The starting design is a helical minibinder of 78 residues. Its second and third helices rest against the bacterial enamine deaminase RidA, meeting the end of a target helix and a stretch of loop and strand near the target's C-terminus.

Target sequence: MTAPLFIADERHWDETKPMCHLVKAGDFVWLSGIVAYDEHGKVVGAGDIPAQARQIFTNMQRRLGLVGCDLKSVIRLTTYLTTPMTDMTFTRQYWEVRQEFFGNHRPASTGIQVAALMLPELLVEVDAVAYAPDAVAGPEARLLSGN

Starting design: GLPEVKRQVAAIMADKSLSQEEKLARLWDMLQKLKKRRAEVEAQGRGAGNLAEIAELRAMIKVVIKNMQIVQERILAR

Predicted complex (target, then binder):
Amino acid sequence: MTAPLFIADERHWDETKPMCHLVKAGDFVWLSGIVAYDEHGKVVGAGDIPAQARQIFTNMQRRLGLVGCDLKSVIRLTTYLTTPMTDMTFTRQYWEVRQEFFGNHRPASTGIQVAALMLPELLVEVDAVAYAPDAVAGPEARLLSGN
Amino acid sequence: GLPEVKRQVAAIMADKSLSQEEKLARLWDMLQKLKKRRAEVEAQGRGAGNLAEIAELRAMIKVVIKNMQIVQERILAR
């Protein structure tokens, strides 16, 4: 029985924040919520759901890449939107981007409207669970010790 | 093949001149090359008589991953 691995992106590790980027536990990888930050930590696509979704899934690809897997490993997505779920314009915009990244792969899904995300310009946040029995931390993954 | 991958992995693991981080980087490089080769063979279609090659590539990948896990445990123990 292998203990869970708590993993941060070596390039973006911020020791002052009380979270990691992903956890490998057994055959599963658990991702922290992802928002539309670029590589410099700046919000991409203020007011623009497709631009934010593209950045989110690009960021998700990088996080999964830290442990040698990709979006095909994702079995669960939870999506948090600040826009009304009953307005299918916003939902279709998000689904279209999701189709671009996932193709024929269809993870189990929940979508929900929330009152706010961490910053007012953020419209979308996504967390994920991956089934990845072969996941292993690569050289850009920082293993967090002391648990 | 698999015996060659086992020899290469053993050489990396036994190399006293490599830090654990350097061992991890080399094993990771091997892993990416093997995964790329597996994807190439899978793209040829499983009905093309390549099932034995896919099975051997999977076994090679498992050897590399097992040794990466050992290195990671050594890093965590520090």

All structures and outcomes here come from computation, and none has been measured in an experiment.

On binder helix 2, W28 lies against target V67, G68, G138 and P139, while K35 hydrogen-bonds to the backbone of target G68. On helix 3, I65 touches target D134 and V136, and M68 also touches V136. Binder Q72 hydrogen-bonds to the backbone of target A137 and rests against A137 and L143, with binder L76 also meeting L143. Each step makes one or more swaps in the binder and is compared with the best design so far.

Step 1. What does W28→A do on helix 2?

Result: Predicted binding is greatly reduced. The model can no longer place the binder with confidence. A methyl group probably cannot replace the broad ring that spans target V67, G68, G138 and P139.

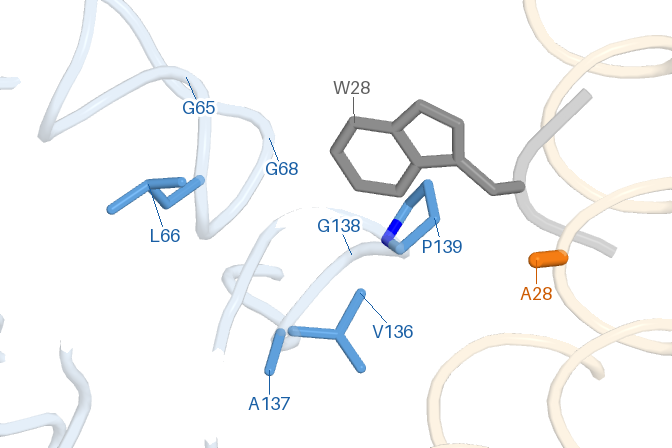
W28→A near target G68, G138 and P139, with the old side chain in gray, the new one in orange and target residues in blue. Throughout, dashed lines are the polar contacts of just the one model drawn; the text goes by what most predictions agree on, which may be fewer bonds.

Step 2. How does W28→V fare at the same position?

Result: It ranks far lower than the starting design, again without a reliable placement. Valine is hydrophobic but short, which suggests that greasiness alone is not enough here.

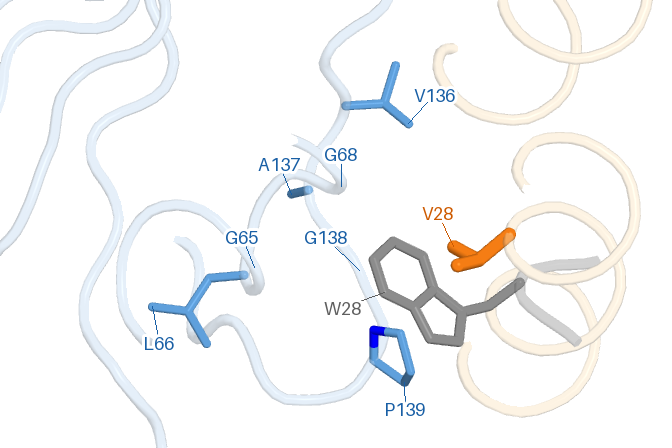
W28→V beside target G68, G138 and P139.

Step 3. What happens with K35→H on helix 2 and I65→V on helix 3?

Result: Predicted binding is essentially unchanged, and the starting design is kept. H35 loses lysine's hydrogen bond and only grazes target G68 and D134. V65 still touches target D134 and V136, and binder I61 gains contact with D134. The gain may offset the loss.

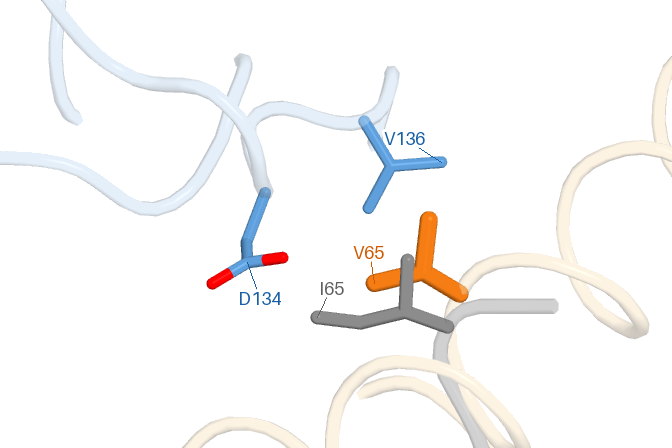
I65→V with target D134 and V136.

Step 4. What comes of pairing Q32→M on helix 2 with L76→E on helix 3?

Result: Predicted binding is improved, and both swaps are carried forward. Q32 has no consistent partner, whereas M32 brushes target G68. E76 rests on target L143 as leucine does, presumably through its methylene groups.

Elsewhere, binder K35 gains a hydrogen bond to the backbone of target D134, and binder R38 forms a salt bridge with that aspartate, while Q72 stops packing against target A137. The new polar contacts may explain the gain, but neither swap can be credited alone.

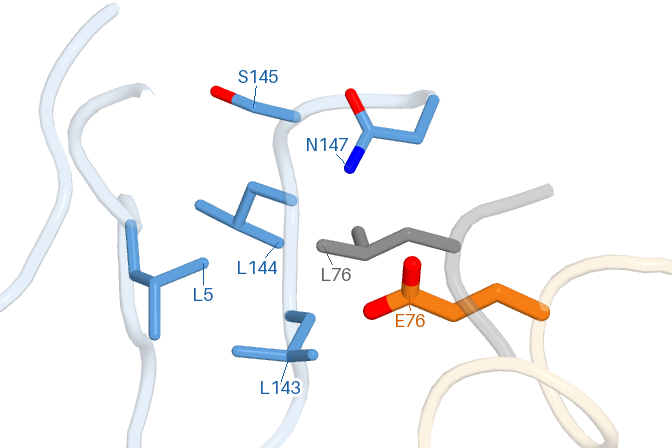
L76→E near target L143, L144 and S145.

Step 5. How do W28→Y and M32→N affect the design?

Result: Binding becomes much less likely, by the model. No dependable complex emerges. Tyrosine is aromatic but smaller than tryptophan and may cover the patch around target G68 and P139 poorly, although polar N32 could contribute too.

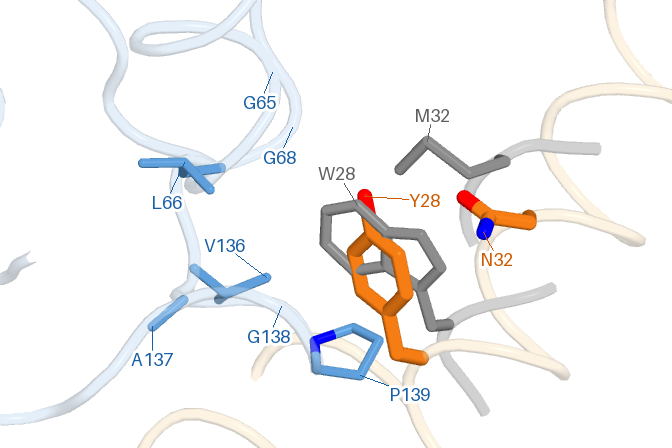
W28→Y and M32→N near target G68, G138 and P139.

Step 6. What if helix 3 takes both I65→F and Q72→F?

Result: The variant ranks far lower, and its position on the target is uncertain. Before the swaps, I65 meets target D134 and V136, and Q72 meets target L143. The rigid rings may be hard to accommodate together along this surface.

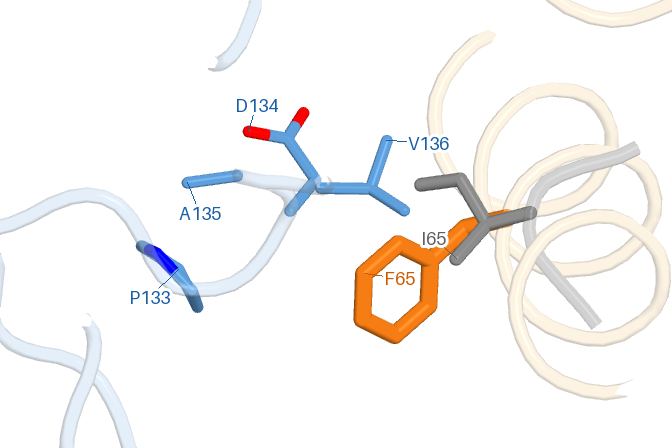
I65→F beside target D134, A135 and V136.

Step 7. What is the effect of K35→R?

Result: Predicted affinity is lower. Arginine keeps the positive charge and the hydrogen bond to the backbone of target G68, but loses the bond to D134. Lysine's compact amino group may fit between these backbone sites more readily than a broad guanidinium.

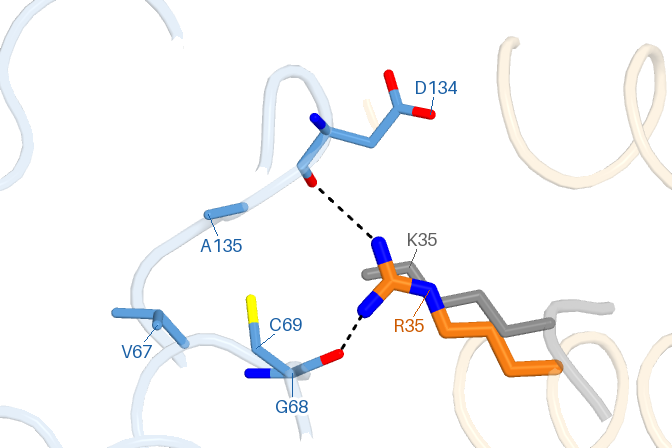
K35→R with target G68, C69 and D134.

Step 8. Where do W28→N and Q72→M leave the design?

Result: They are predicted to impair binding severely. The model finds no convincing arrangement for the pair of proteins. Losing the tryptophan is the likely cause, given steps 1 and 2, but the effect of methionine in place of the glutamine at target L143 cannot be separated out.

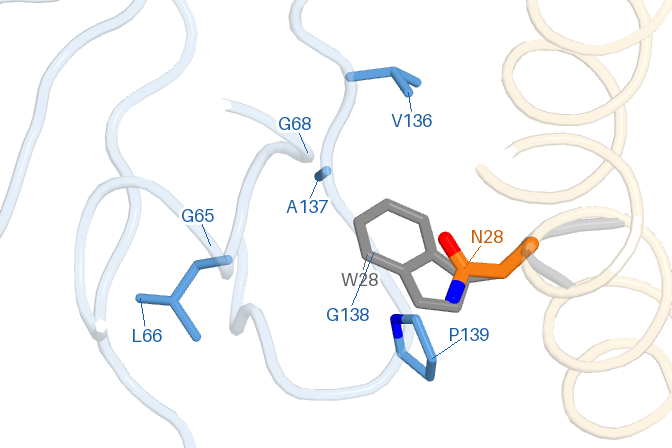
W28→N, laid onto the earlier design's pose, near target G68, G138 and P139.

Step 9. What follows from K35→Q together with I65→K?

Result: Predicted binding is sharply reduced, with no trustworthy placement. One swap removes the amino group that bonds to the backbone of target G68 and D134. The other puts a charge where isoleucine meets nonpolar target V136. Either could be costly.

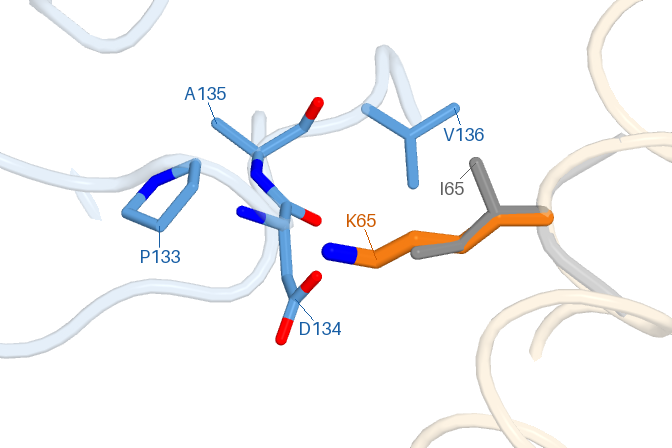
I65→K, overlaid on the earlier design's pose, beside target D134 and V136.

Step 10. What does Q72→F do by itself?

Result: It ranks lower. Phenylalanine keeps the contact with target L143 and adds one with A137, so the contacts do not explain the drop. The loss is smaller than in step 6, suggesting that I65→F adds harm there.

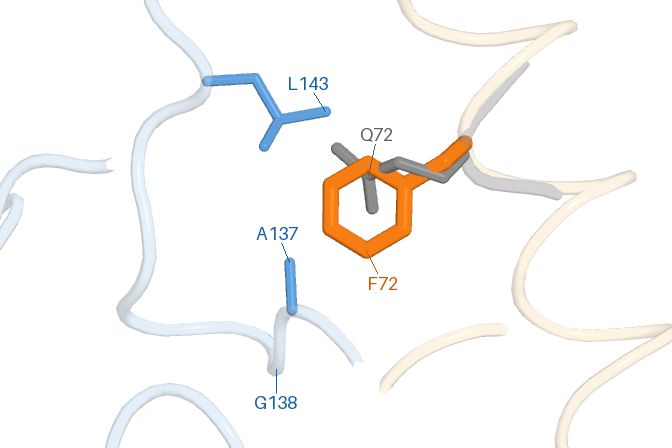
Q72→F with target A137, G138 and L143.

Step 11. How does the design respond to R38→Y on helix 2?

Result: The swap is predicted to impair binding. The salt bridge to target D134 disappears, and neutral tyrosine finds no lasting contact. Binder K35 also loses its bond to the D134 backbone, so the charge pair may help hold neighboring contacts in place.

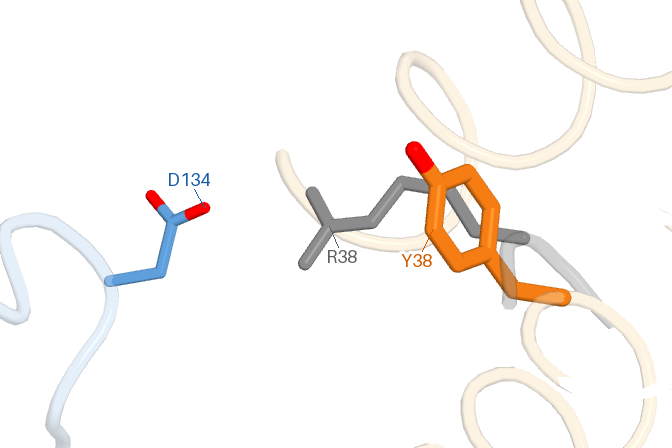
R38→Y near target D134.

Step 12. What do the adjacent swaps M68→V and Q69→E do on helix 3?

Result: Predicted affinity is higher, and this becomes the best design so far. Locally little changes: V68 still lies against target V136, and E69, like glutamine, only skims it. Elsewhere, binder L24 gains contact with target P139, W28 reaches target V136, and Q72 hydrogen-bonds to the backbone of target G138. The shorter valine may let the helices settle closer to the loop, though the two swaps are not tested apart.

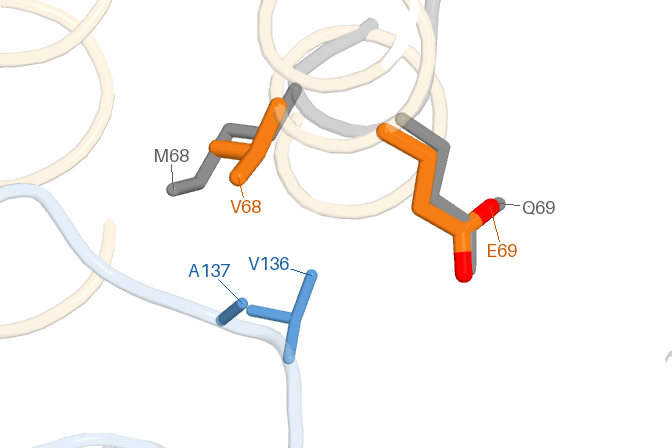
M68→V and Q69→E beside target V136 and A137.

Step 13. How does Q72→W compare?

Result: The variant ranks higher, so W72 is carried forward. In the preceding design, Q72 hydrogen-bonds to the backbone of target A137 and G138 and touches A137 and L143. Tryptophan keeps all of this except the G138 bond, so no new partner accounts for the gain. Its indole may cover the nonpolar surface more fully while still offering a hydrogen-bond donor, which phenylalanine lacks.

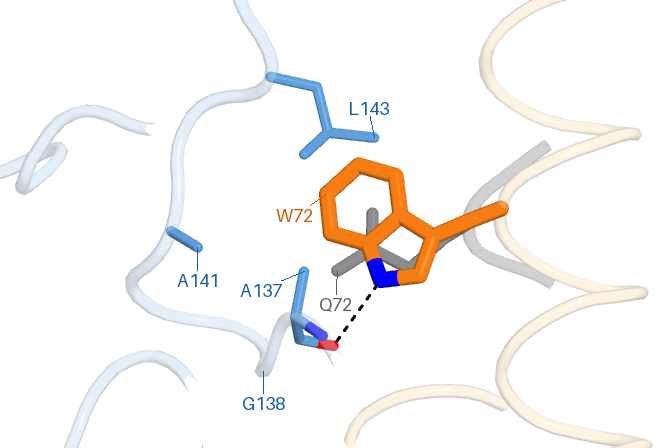
Q72→W with target A137, G138, A141 and L143.

Step 14. What happens when M32→K accompanies W72→N?

Result: Predicted binding is reduced. M32 by now rests against target G68, but lysine makes no stable contact. N72 keeps the bond to target A137 and the contact with L143, yet no longer packs against A137. Binder I61 also parts from target D134. Lost packing on both helices plausibly explains the decline.

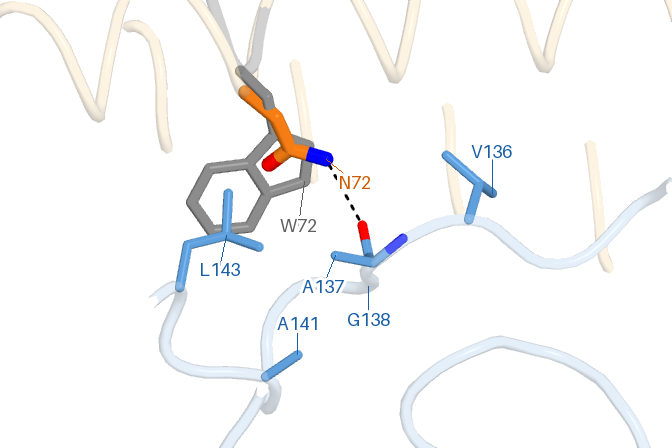
W72→N near target A137, A141 and L143.

Step 15. How does the combination of W28→M and M32→Q rank?

Result: It ranks far lower, and the model cannot settle on a bound position. In the best design so far, W28 covers target V67, G68 and the run from V136 to P139, with M32 alongside on G68. Flexible methionine probably cannot imitate that flat ring, and glutamine may weaken the neighboring contact.

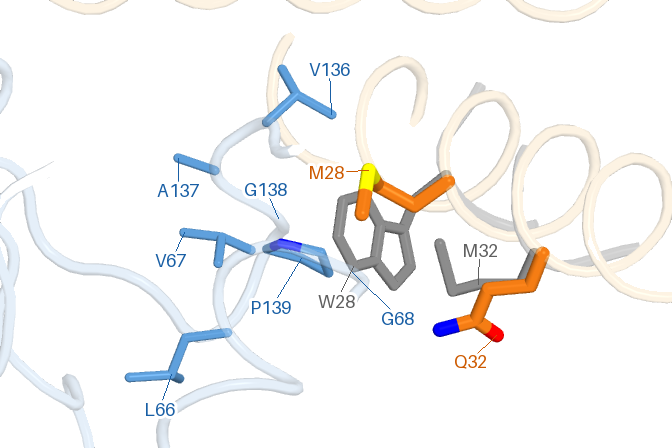
W28→M and M32→Q beside target V67, G68 and V136 to P139.

Step 16. What do K35→S and W72→Y bring?

Result: Predicted affinity is much lower. Serine loses lysine's hold on target G68 and D134, probably because it is too short. Y72 retains tryptophan's contacts and adds a bond to the backbone of target G138, but binder W28 loses target A137 and binder E76 loses target L143. Both swaps may contribute.

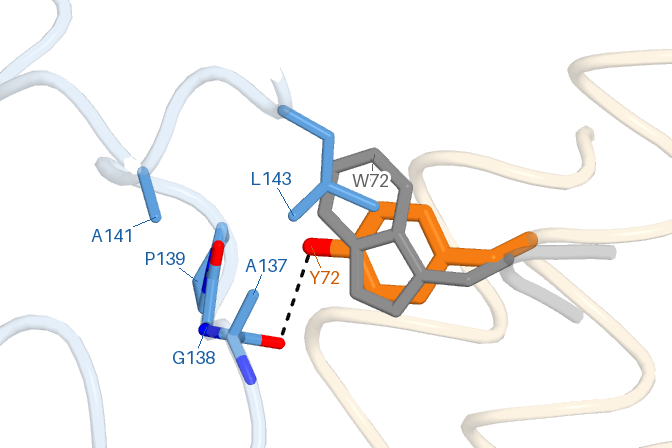
W72→Y with target A137, G138 and L143.

Step 17. What if W72→Y is paired with I61→N on helix 3?

Result: This design is far less likely to bind, by the model. Isoleucine sits against target D134, which asparagine hardly reaches. Y72 again adds the G138 bond, but binder M32 loses target G68, K35 loses its bond to target D134, and E76 loses target L143. That L143 loss occurs in both Y72 variants, hinting that tyrosine shares the blame.

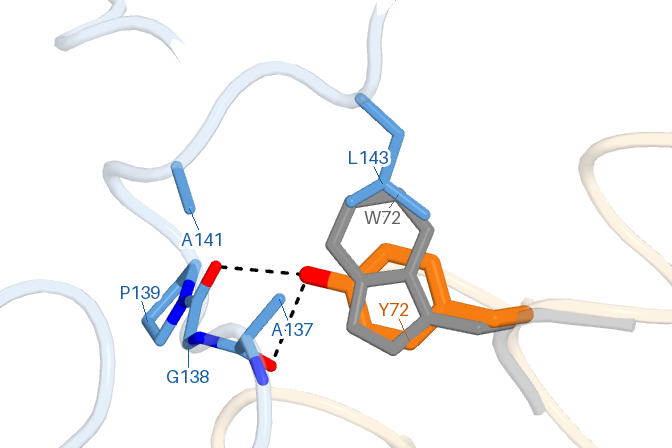
W72→Y beside target A137, G138, P139 and L143.

Step 18. What does I61→Y do on its own?

Result: Predicted binding is reduced. Tyrosine still touches target D134, and binder K35 gains a salt bridge with target D70. However, K35 gives up its bond to the D134 backbone, and binder M32 leaves target G68. The larger side chain may shift how helix 2 sits.

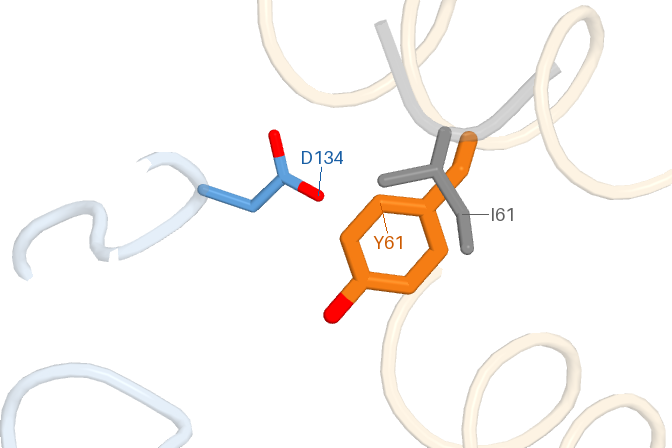
I61→Y next to target D134.

Step 19. What is the outcome of W28→S with E76→L?

Result: The pair is predicted to impair binding greatly. Serine only grazes target G138 and P139, in place of tryptophan's wide coverage, and binder M32 loses target G68. L76, the starting residue, still meets target L143. The missing ring is the likelier cause, though the swaps act together.

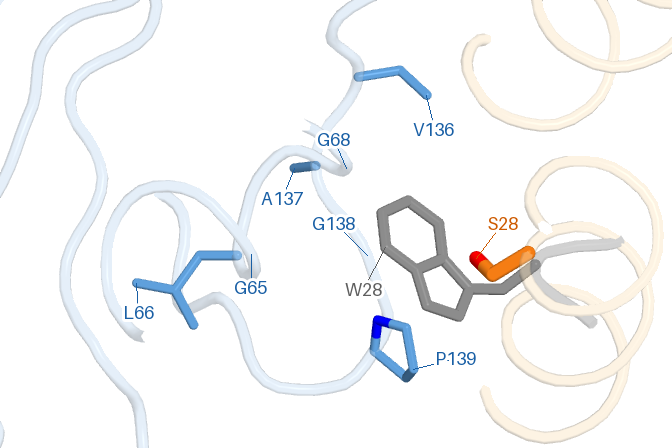
W28→S near target G68, G138 and P139.

The best design overall comes from step 13 and carries Q32→M, M68→V, Q69→E, Q72→W and L76→E. It ranks far higher than the starting design, and its interface is predicted with confidence.

Final design: GLPEVKRQVAAIMADKSLSQEEKLARLWDMLMKLKKRRAEVEAQGRGAGNLAEIAELRAMIKVVIKNVEIVWERIEAR

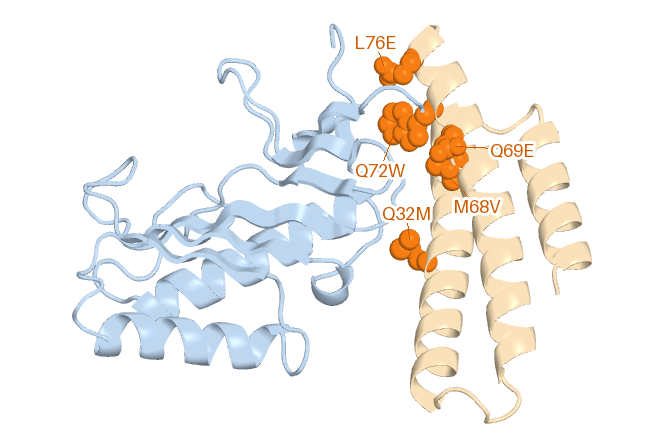
The whole final complex, with the target in pale blue, the binder in pale orange and side chains that differ from the start as orange spheres.

Against this target, the predictions favor a tryptophan at binder position 28, spread over target V67, G68 and V136 to P139. Every variant that replaces it ranks far lower. Nonpolar L24 and M32 flank it, meeting target P139 and G68 respectively. They also favor lysine at 35, linking the backbones of target G68 and D134, and arginine at 38, pairing with the charge of D134.

On helix 3, the preferred design uses branched aliphatic side chains, I61, I65 and V68, against target D134 and V136. Tryptophan at 72 combines a backbone hydrogen bond to target A137 with packing against A137 and L143, and E76 also meets L143. M32, V68, E69 and E76 arrive in paired swaps, so their individual worth remains uncertain.

The predictions argue against shrinking W28, removing the charge at 38, exchanging K35 for arginine, or placing tyrosine at 61 or phenylalanine at 72. Paired swaps also suggest avoiding bulk or charge at 65. An added hydrogen bond or salt bridge is not favored when it comes at the expense of the contacts around target G68 and D134.